# Antibody Fv replacements against 8-oxo-dGTP diphosphatase

Target, 8-oxo-dGTP diphosphatase from Owenweeksia hongkongensis: MIRVVCAIIKNADGKLLLTQRSGKMDHSYHWEFPGGKVENDETDYAAITREIWEELQIEVEPLKKLTQVDWQYPNKKIALVPIICEIRSGTLNLNEHLDFVWLAINELTELNVLGADREVVNNLKRVYEN

Starting Fv, numbered sequentially along each chain: VH: QVQLVQSGAEVKKPGASVKVSCKASGYSISSYGLSWVRQAPGQGLEWMGVIYVEAPTKYAQKLQGRVTMTTDTSTSTAYMELRSLRSDDTAVYYCARSIGGTLGVWGQGTTVTVSS VL: DIQMTQSPSSLSASVGDRVTITCRASEDINNGLSWYQQKPGKAPKLLIYAADKLQTGVPSRFSGSGSGTDFTLTISSLQPEDFATYYCQQRYEGITFGQGTKLEIK

Predicted complex (target, then binder):
Amino acid sequence: MIRVVCAIIKNADGKLLLTQRSGKMDHSYHWEFPGGKVENDETDYAAITREIWEELQIEVEPLKKLTQVDWQYPNKKIALVPIICEIRSGTLNLNEHLDFVWLAINELTELNVLGADREVVNNLKRVYEN
Amino acid sequence: QVQLVQSGAEVKKPGASVKVSCKASGYSISSYGLSWVRQAPGQGLEWMGVIYVEAPTKYAQKLQGRVTMTTDTSTSTAYMELRSLRSDDTAVYYCARSIGGTLGVWGQGTTVTVSS
Amino acid sequence: DIQMTQSPSSLSASVGDRVTITCRASEDINNGLSWYQQKPGKAPKLLIYAADKLQTGVPSRFSGSGSGTDFTLTISSLQPEDFATYYCQQRYEGITFGQGTKLEIK
Repeated sequence: MIRVVCAIIKNADGKLLLTQRSGKMDHSYHWEFPGGKVENDETDYAAITREIWEELQIEVEPLKKLTQVDWQYPNKKIALVPIICEIRSGTLNLNEHLDFVWLAINELTELNVLGADREVVNNLKRVYEN
Repeated sequence: QVQLVQSGAEVKKPGASVKVSCKASGYSISSYGLSWVRQAPGQGLEWMGVIYVEAPTKYAQKLQGRVTMTTDTSTSTAYMELRSLRSDDTAVYYCARSIGGTLGVWGQGTTVTVSS
Repeated sequence: DIQMTQSPSSLSASVGDRVTITCRASEDINNGLSWYQQKPGKAPKLLIYAADKLQTGVPSRFSGSGSGTDFTLTISSLQPEDFATYYCQQRYEGITFGQGTKLEIK
């Protein structure tokens, strides 16, 4: 099982950042919360900070882990750990992804989101039902 | 619902500049990129670039150095300025909301005529 | 730059005909292709995205197929309002349109 972290980042309007995978990537053109694999010896927080800098050229502060999502893809099983993050500095610049969006949680159901990330969206909706 | 409404037709001399506006309603212009596409008379569609509110603009290489795209979030308006106009810049200029390079919502178009 | 080549450049057809238009990319673009319809004096209108996904509000007589380099737009039974120019567009790297296919009434 591969450990993966992703960042839940809100803008000033409370909208969430999703990025689109390029045509060169696996799961081409699918939308996802930005993130990546936890490397050996990294904490989850170190991994998400590194991944977001590498992918988006922004510095984030990780604040809180959310419910882990276990997901079976055809060739791999992942443990996806969503992490609430706050932007500390930098201007968003896509190094590998095709596009990005800022959407309210009720708008995310219209995107072609990866399987594990779809479950993250579902879990986020339940939290906001309070 | 979602609409893009552009400024009116322009007639310009060679060497001048033109600035076309695109007012968005029904969504936040911070949520998605906005592309500009032009079409010369009797010709096909030519992508000019995409602007984001909080990310670097990407320009088509052919137009690099002559075009500037900006946004004003307080009025929900995007702008495209094309400088050093030539007669072959005569075209209809469209704005279009871009989601992953898919252009699902278009403005009505702005005719720019460059003539002596 | 990824070049998009449409075939044919123009065609004539009658109401009720089945029409196909093809688009070829100069390199593999996976399914990163959209189809647009444009009538004279109007903005283009999105018909198909991701090669085969029908945009909301577009009649089911329109369909798209293909992946990689070869793509097809099909109109299963041509209607009077379908006479227009059709463009394909790639999103794999930048944005490039095909040169267009003009569909005229026979």

All structures and binding outcomes here come from computation rather than experiment.

## Mutant 1

The predicted affinity of the VH Ser31Met, VL Arg91Phe mutant comes out about even with the running best, the starting design.

In CDR-H1, Met31 keeps the backbone-to-backbone hydrogen bond with target Trp102 but trades serine's additional bond for packing against target Lys15. In CDR-L3, Phe91 rests on target Tyr29 as arginine did, and VL Asn31 joins it there. Gains and losses may cancel, and neither replacement is kept.

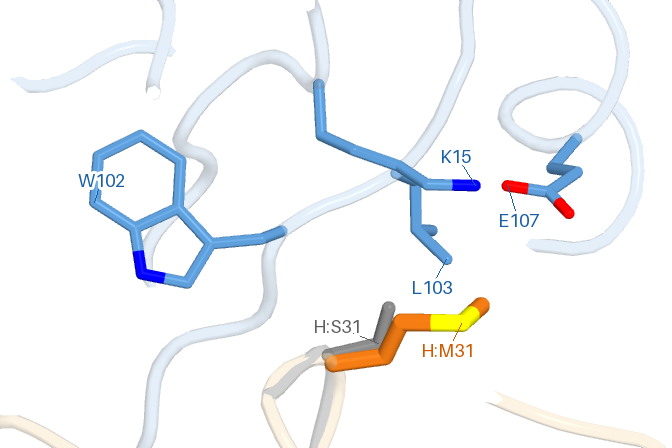
VH Ser31Met near target Lys15 and Trp102, with the old side chain gray, the new one orange and target residues blue. In every panel, a dashed line is a polar contact in that particular model; the discussion ignores those that don't recur across predictions.

## Mutant 2

With VL Arg91Asn, predicted binding holds steady.

The shorter asparagine gives up the packing on target Tyr29 and only grazes it and target Leu98. Possibly in compensation, VL Asn30 gains a hydrogen bond to the backbone of target Gly23, and VL Asn31 packs against target Tyr29. Arginine seems dispensable but stays for now.

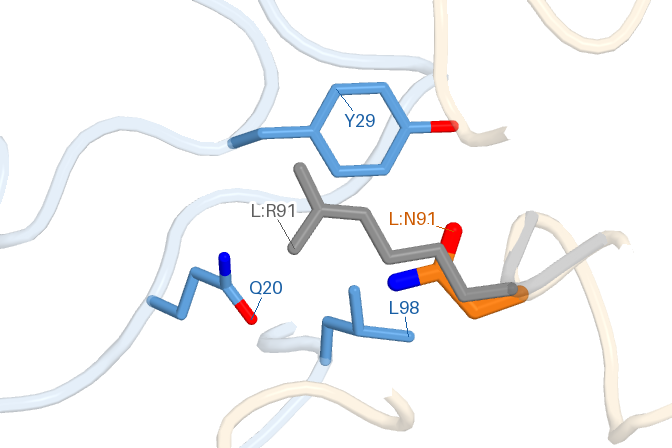
VL Arg91Asn beside target Gln20, Tyr29 and Leu98.

## Mutant 3

The VH Ser98Ala, VH Gly100Gln, VL Gly32Arg mutant is predicted to bind far worse than the running best.

In CDR-H3 of the running best, Ser98 brushes target Asp99 and the Gly100 backbone hydrogen-bonds to it. Gly32, in CDR-L1, grazes target Tyr29. The mutant cannot be placed reliably on the target and is dropped. Two long side chains replacing glycines could crowd the interface, but no replacement is isolated.

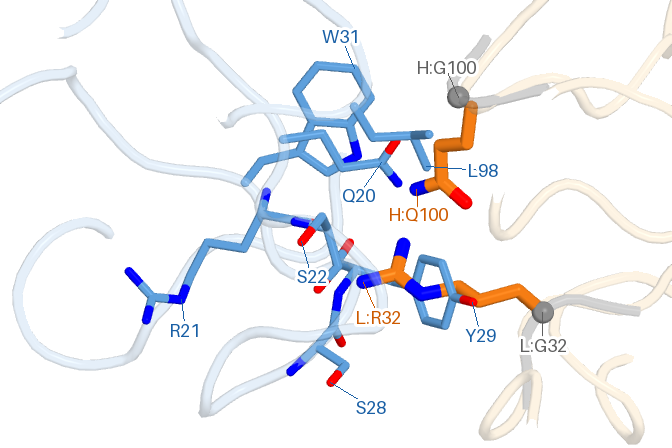
VH Gly100Gln and VL Gly32Arg overlaid on the earlier design's pose, near target Gln20, Tyr29 and Trp31.

## Mutant 4

Predicted affinity for the VH Ala55His, VL Ile29Ala, VL Tyr92Leu mutant goes down sharply.

Three contacts are at stake: Ala55 in CDR-H2 lies against target Phe100, the Ile29 backbone bonds to target Tyr29, and Tyr92 covers target Gly23 and Lys24. With no dependable model of the complex, added bulk at VH 55 and lost bulk in VL are both possible causes. None is kept.

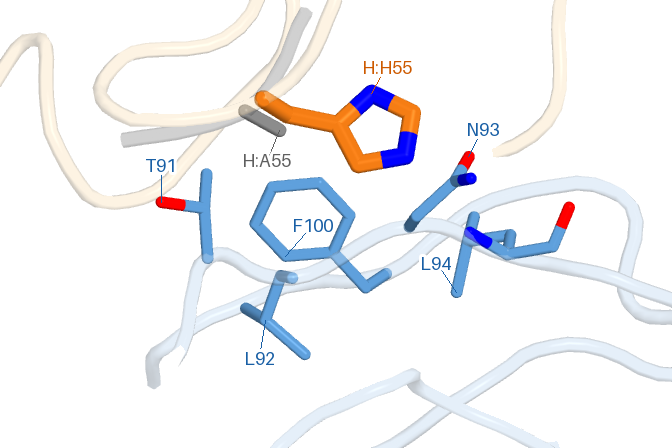
VH Ala55His near target Leu92, Asn93 and Phe100.

## Mutant 5

The VH Tyr52Arg, VH Gly100Arg mutant is expected to associate with the target far less readily than the running best.

Tyr52 both hydrogen-bonds to target Asp99 and packs against target Phe100, while Gly100 also bonds to that aspartate. Arginine can pair with an acid, but no trustworthy binding geometry emerges. Shape may matter more than charge here, and both original residues stay.

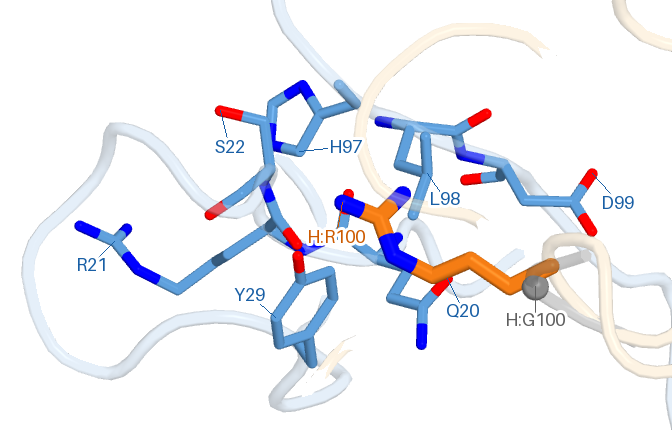
VH Gly100Arg overlaid on the earlier design's pose, near target Gln20, Leu98 and Asp99.

## Mutant 6

The predicted affinity of VH Gly100Ser comes out far behind the running best.

This small replacement alone leaves the complex without a reliable arrangement. Bonding to target Asp99 may require a close approach or backbone shape that only glycine allows, which also fits the glutamine and arginine mutants. Gly100 stays.

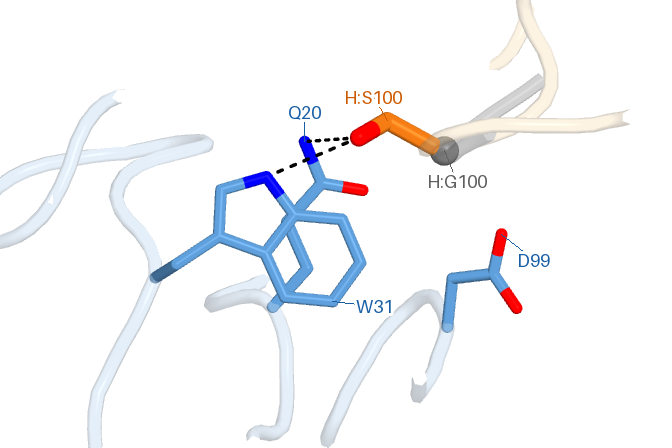
VH Gly100Ser among target Gln20, Trp31 and Asp99.

## Mutant 7

With VH Ile99His and VL Tyr92Phe, predicted binding weakens greatly.

Ile99 packs against target Trp31, and Tyr92 against target Gly23 and Lys24. The mutant's placement is uncertain, so its contacts are unknown. A polar histidine may suit the tryptophan surface poorly, though the lost tyrosine hydroxyl could also matter. Both are dropped.

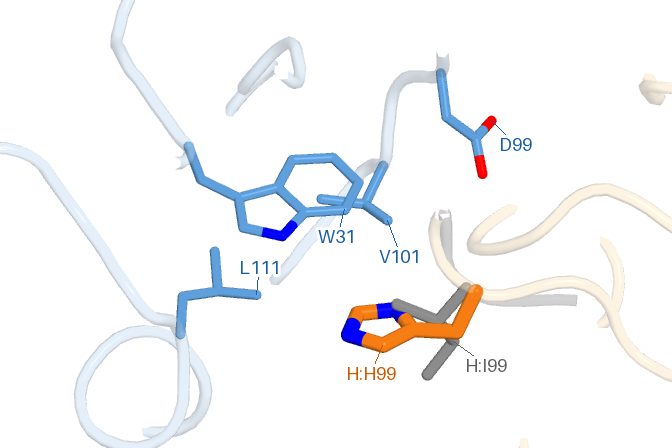
VH Ile99His near target Trp31, Val101 and Leu111.

## Mutant 8

The VH Ser98Asp, VH Gly101Ala, VL Gly32Asn mutant is predicted to bind much worse than the running best.

The original VH residues only skim target Asp99, as Gly32 does target Tyr29, yet the mutant finds no convincing position. The new aspartate might repel target Asp99, or VL 32 may lack room for a side chain. None is carried forward.

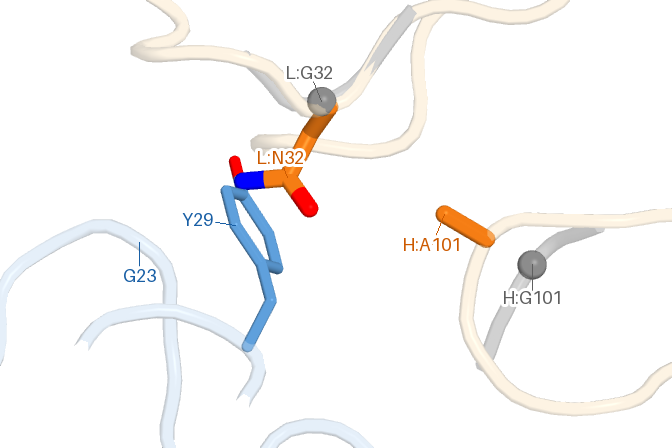
VL Gly32Asn and VH Gly101Ala overlaid on the earlier design's pose, with target Gly23 and Tyr29.

## Mutant 9

Predicted affinity for the VH Ser30Ala, VH Ala55Ser mutant stays about the same.

Position 30 makes only glancing contact with target Trp102 either way. Ser55 preserves the packing on target Phe100 and adds a hydrogen bond to the backbone of target Leu92. That bond may only repay the cost of shedding water, and the running best is unchanged.

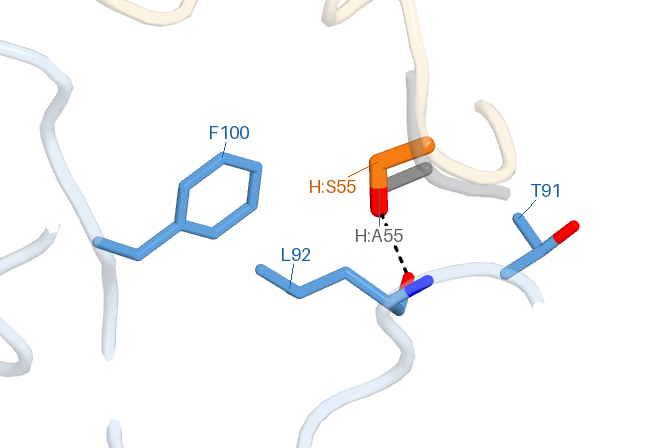
VH Ala55Ser beside target Thr91, Leu92 and Phe100.

## Mutant 10

The VH Glu54Gly, VH Pro56Asn mutant is expected to associate with the target more readily than the running best.

Pro56 simply packs against target Asn93. Asn56 hydrogen-bonds to that residue and also forms a backbone-to-backbone bond with target Leu92, plausibly using the backbone NH that proline lacks. Position 54 remains marginal to target Thr91 and Leu92, although glycine could help CDR-H2 adjust. The pair shares the credit and enters the running best.

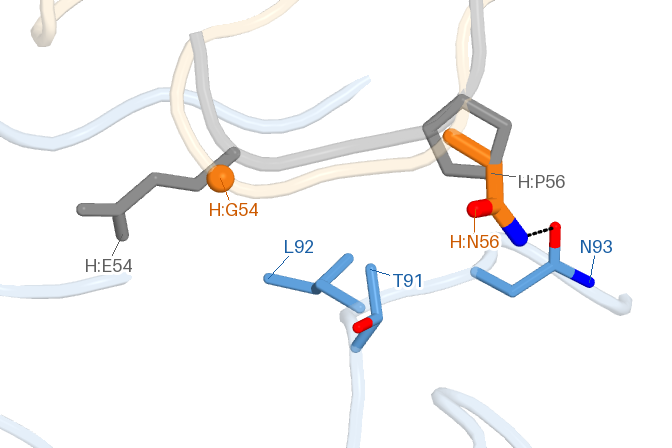
VH Pro56Asn and VH Glu54Gly beside target Thr91, Leu92 and Asn93.

## Mutant 11

The predicted affinity of the VH Ser28Thr, VH Tyr32Phe, VH Ala55Pro mutant comes out far behind the running best.

Thr28 turns a faint contact with target Lys15 into a hydrogen bond, and Phe32 retains tyrosine's packing on target Val101 and Leu103. Pro55, however, rests on target Thr91, whereas alanine lies against target Leu92 and Phe100. VH Tyr52 gains packing on target Asp99, but VH Asn56 loses both hydrogen bonds. Distortion of CDR-H2 by proline is a plausible cause, and all three are dropped.

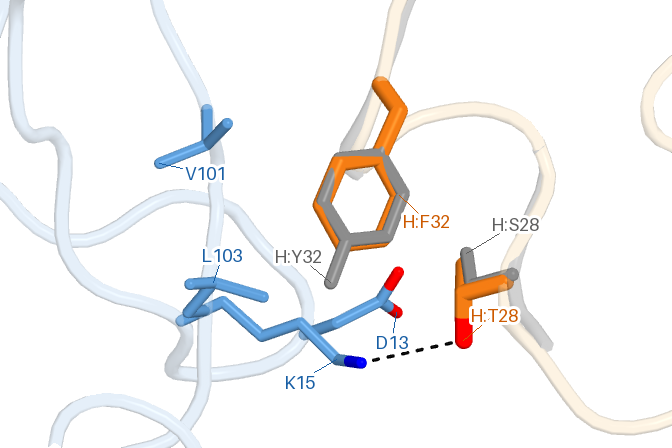
VH Tyr32Phe and VH Ser28Thr near target Lys15, Val101 and Leu103.

## Mutant 12

With VH Ala55Pro and VL Gly32Glu, predicted binding weakens severely.

No reliable complex shows what becomes of the Ala55 contacts with target Leu92 and Phe100, or of Gly32 near target Tyr29. Both positions are suspect, since every mutant with proline at VH 55 or a side chain at VL 32 fares badly. Neither replacement is kept.

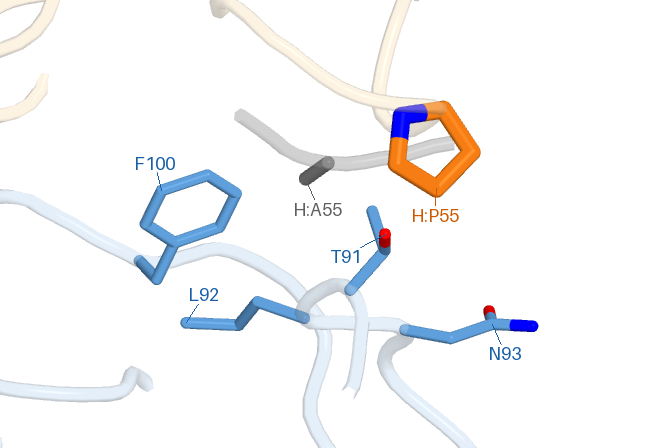
VH Ala55Pro among target Thr91, Leu92, Asn93 and Phe100.

## Mutant 13

The VL Arg91Ile mutant is predicted to bind better than the running best and replaces it.

Arginine packs only against target Tyr29, while isoleucine also engages target Leu98. Nearby, VL Glu93 gains a salt bridge with target Lys24. A branched hydrophobic side chain seems to fit between the tyrosine and leucine. Neither phenylalanine nor asparagine packs against both, though those were tried in the starting design.

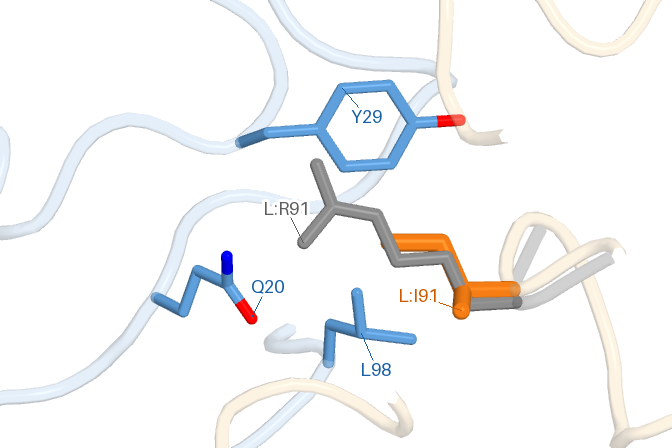
VL Arg91Ile beside target Gln20, Tyr29 and Leu98.

## Mutant 14

Predicted affinity for the VH Ile99Leu, VH Gly101Leu, VH Leu103Phe mutant goes up.

Leu99 keeps the contact with target Trp31 and extends to target Leu111. Leu101 packs against target Leu98, where glycine only skims target Asp99. VH 103 has no consistent target contact before or after, and VH Ser31 gains a hydrogen bond to target Lys15. Greater hydrophobic burial probably helps, but individual contributions are unresolved. All three join the running best.

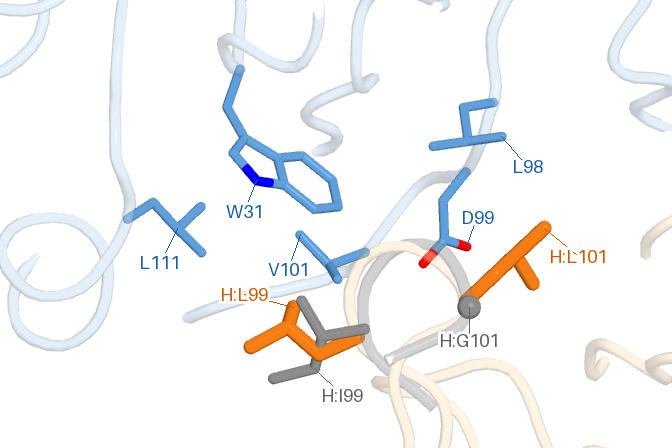
VH Ile99Leu and VH Gly101Leu near target Trp31, Leu98 and Leu111.

## Mutant 15

The VL Asn30Asp mutant is expected to associate with the target about as readily as the running best.

Either side chain hydrogen-bonds to target Ser28, so the charge seems to matter little. VH Lys58 gains a bond to the backbone of target Leu94 without evident benefit. Asn30 stays.

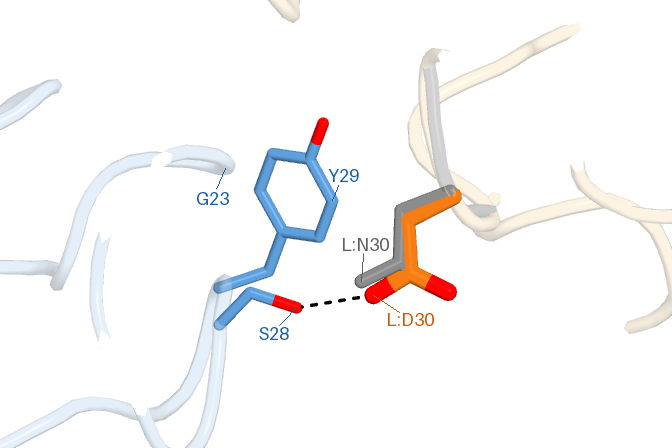
VL Asn30Asp near target Gly23, Ser28 and Tyr29.

## What the predictions favor

The overall best is mutant 14, with a confidently modelled interface and far better predicted binding than the start. It carries VH Glu54Gly, Pro56Asn, Ile99Leu, Gly101Leu and Leu103Phe, plus VL Arg91Ile.

Final sequence: VH: QVQLVQSGAEVKKPGASVKVSCKASGYSISSYGLSWVRQAPGQGLEWMGVIYVGANTKYAQKLQGRVTMTTDTSTSTAYMELRSLRSDDTAVYYCARSLGLTFGVWGQGTTVTVSS VL: DIQMTQSPSSLSASVGDRVTITCRASEDINNGLSWYQQKPGKAPKLLIYAADKLQTGVPSRFSGSGSGTDFTLTISSLQPEDFATYYCQQIYEGITFGQGTKLEIK

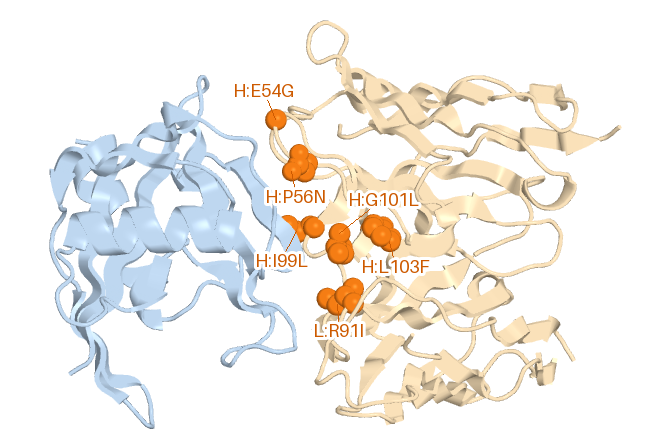
The whole final complex, with the target pale blue, the binder pale orange and side chains that differ from the start as orange spheres.

The predictions favor aliphatic side chains at VL 91, VH 99 and VH 101, covering target Tyr29, Trp31, Leu98 and Leu111. They favor glycine at VH 100 for the backbone bond to target Asp99, and a small residue at VH 55 beside an Asn56 that bonds to target Leu92 and Asn93.

Aromatic contacts persist from VH Tyr32 to target Val101 and Leu103, from VH Tyr52 to target Phe100, and from VL Tyr92 to target Gly23 and Lys24. Polar links join VH Ser31 to target Trp102, VL Asn30 to target Ser28, and VL Glu93 to target Lys24.

The clearest thing to avoid is a side chain at VH 100. Proline or histidine at VH 55, histidine at VH 99 and side chains at VL 32 also look unfavorable, although each appears only alongside other replacements.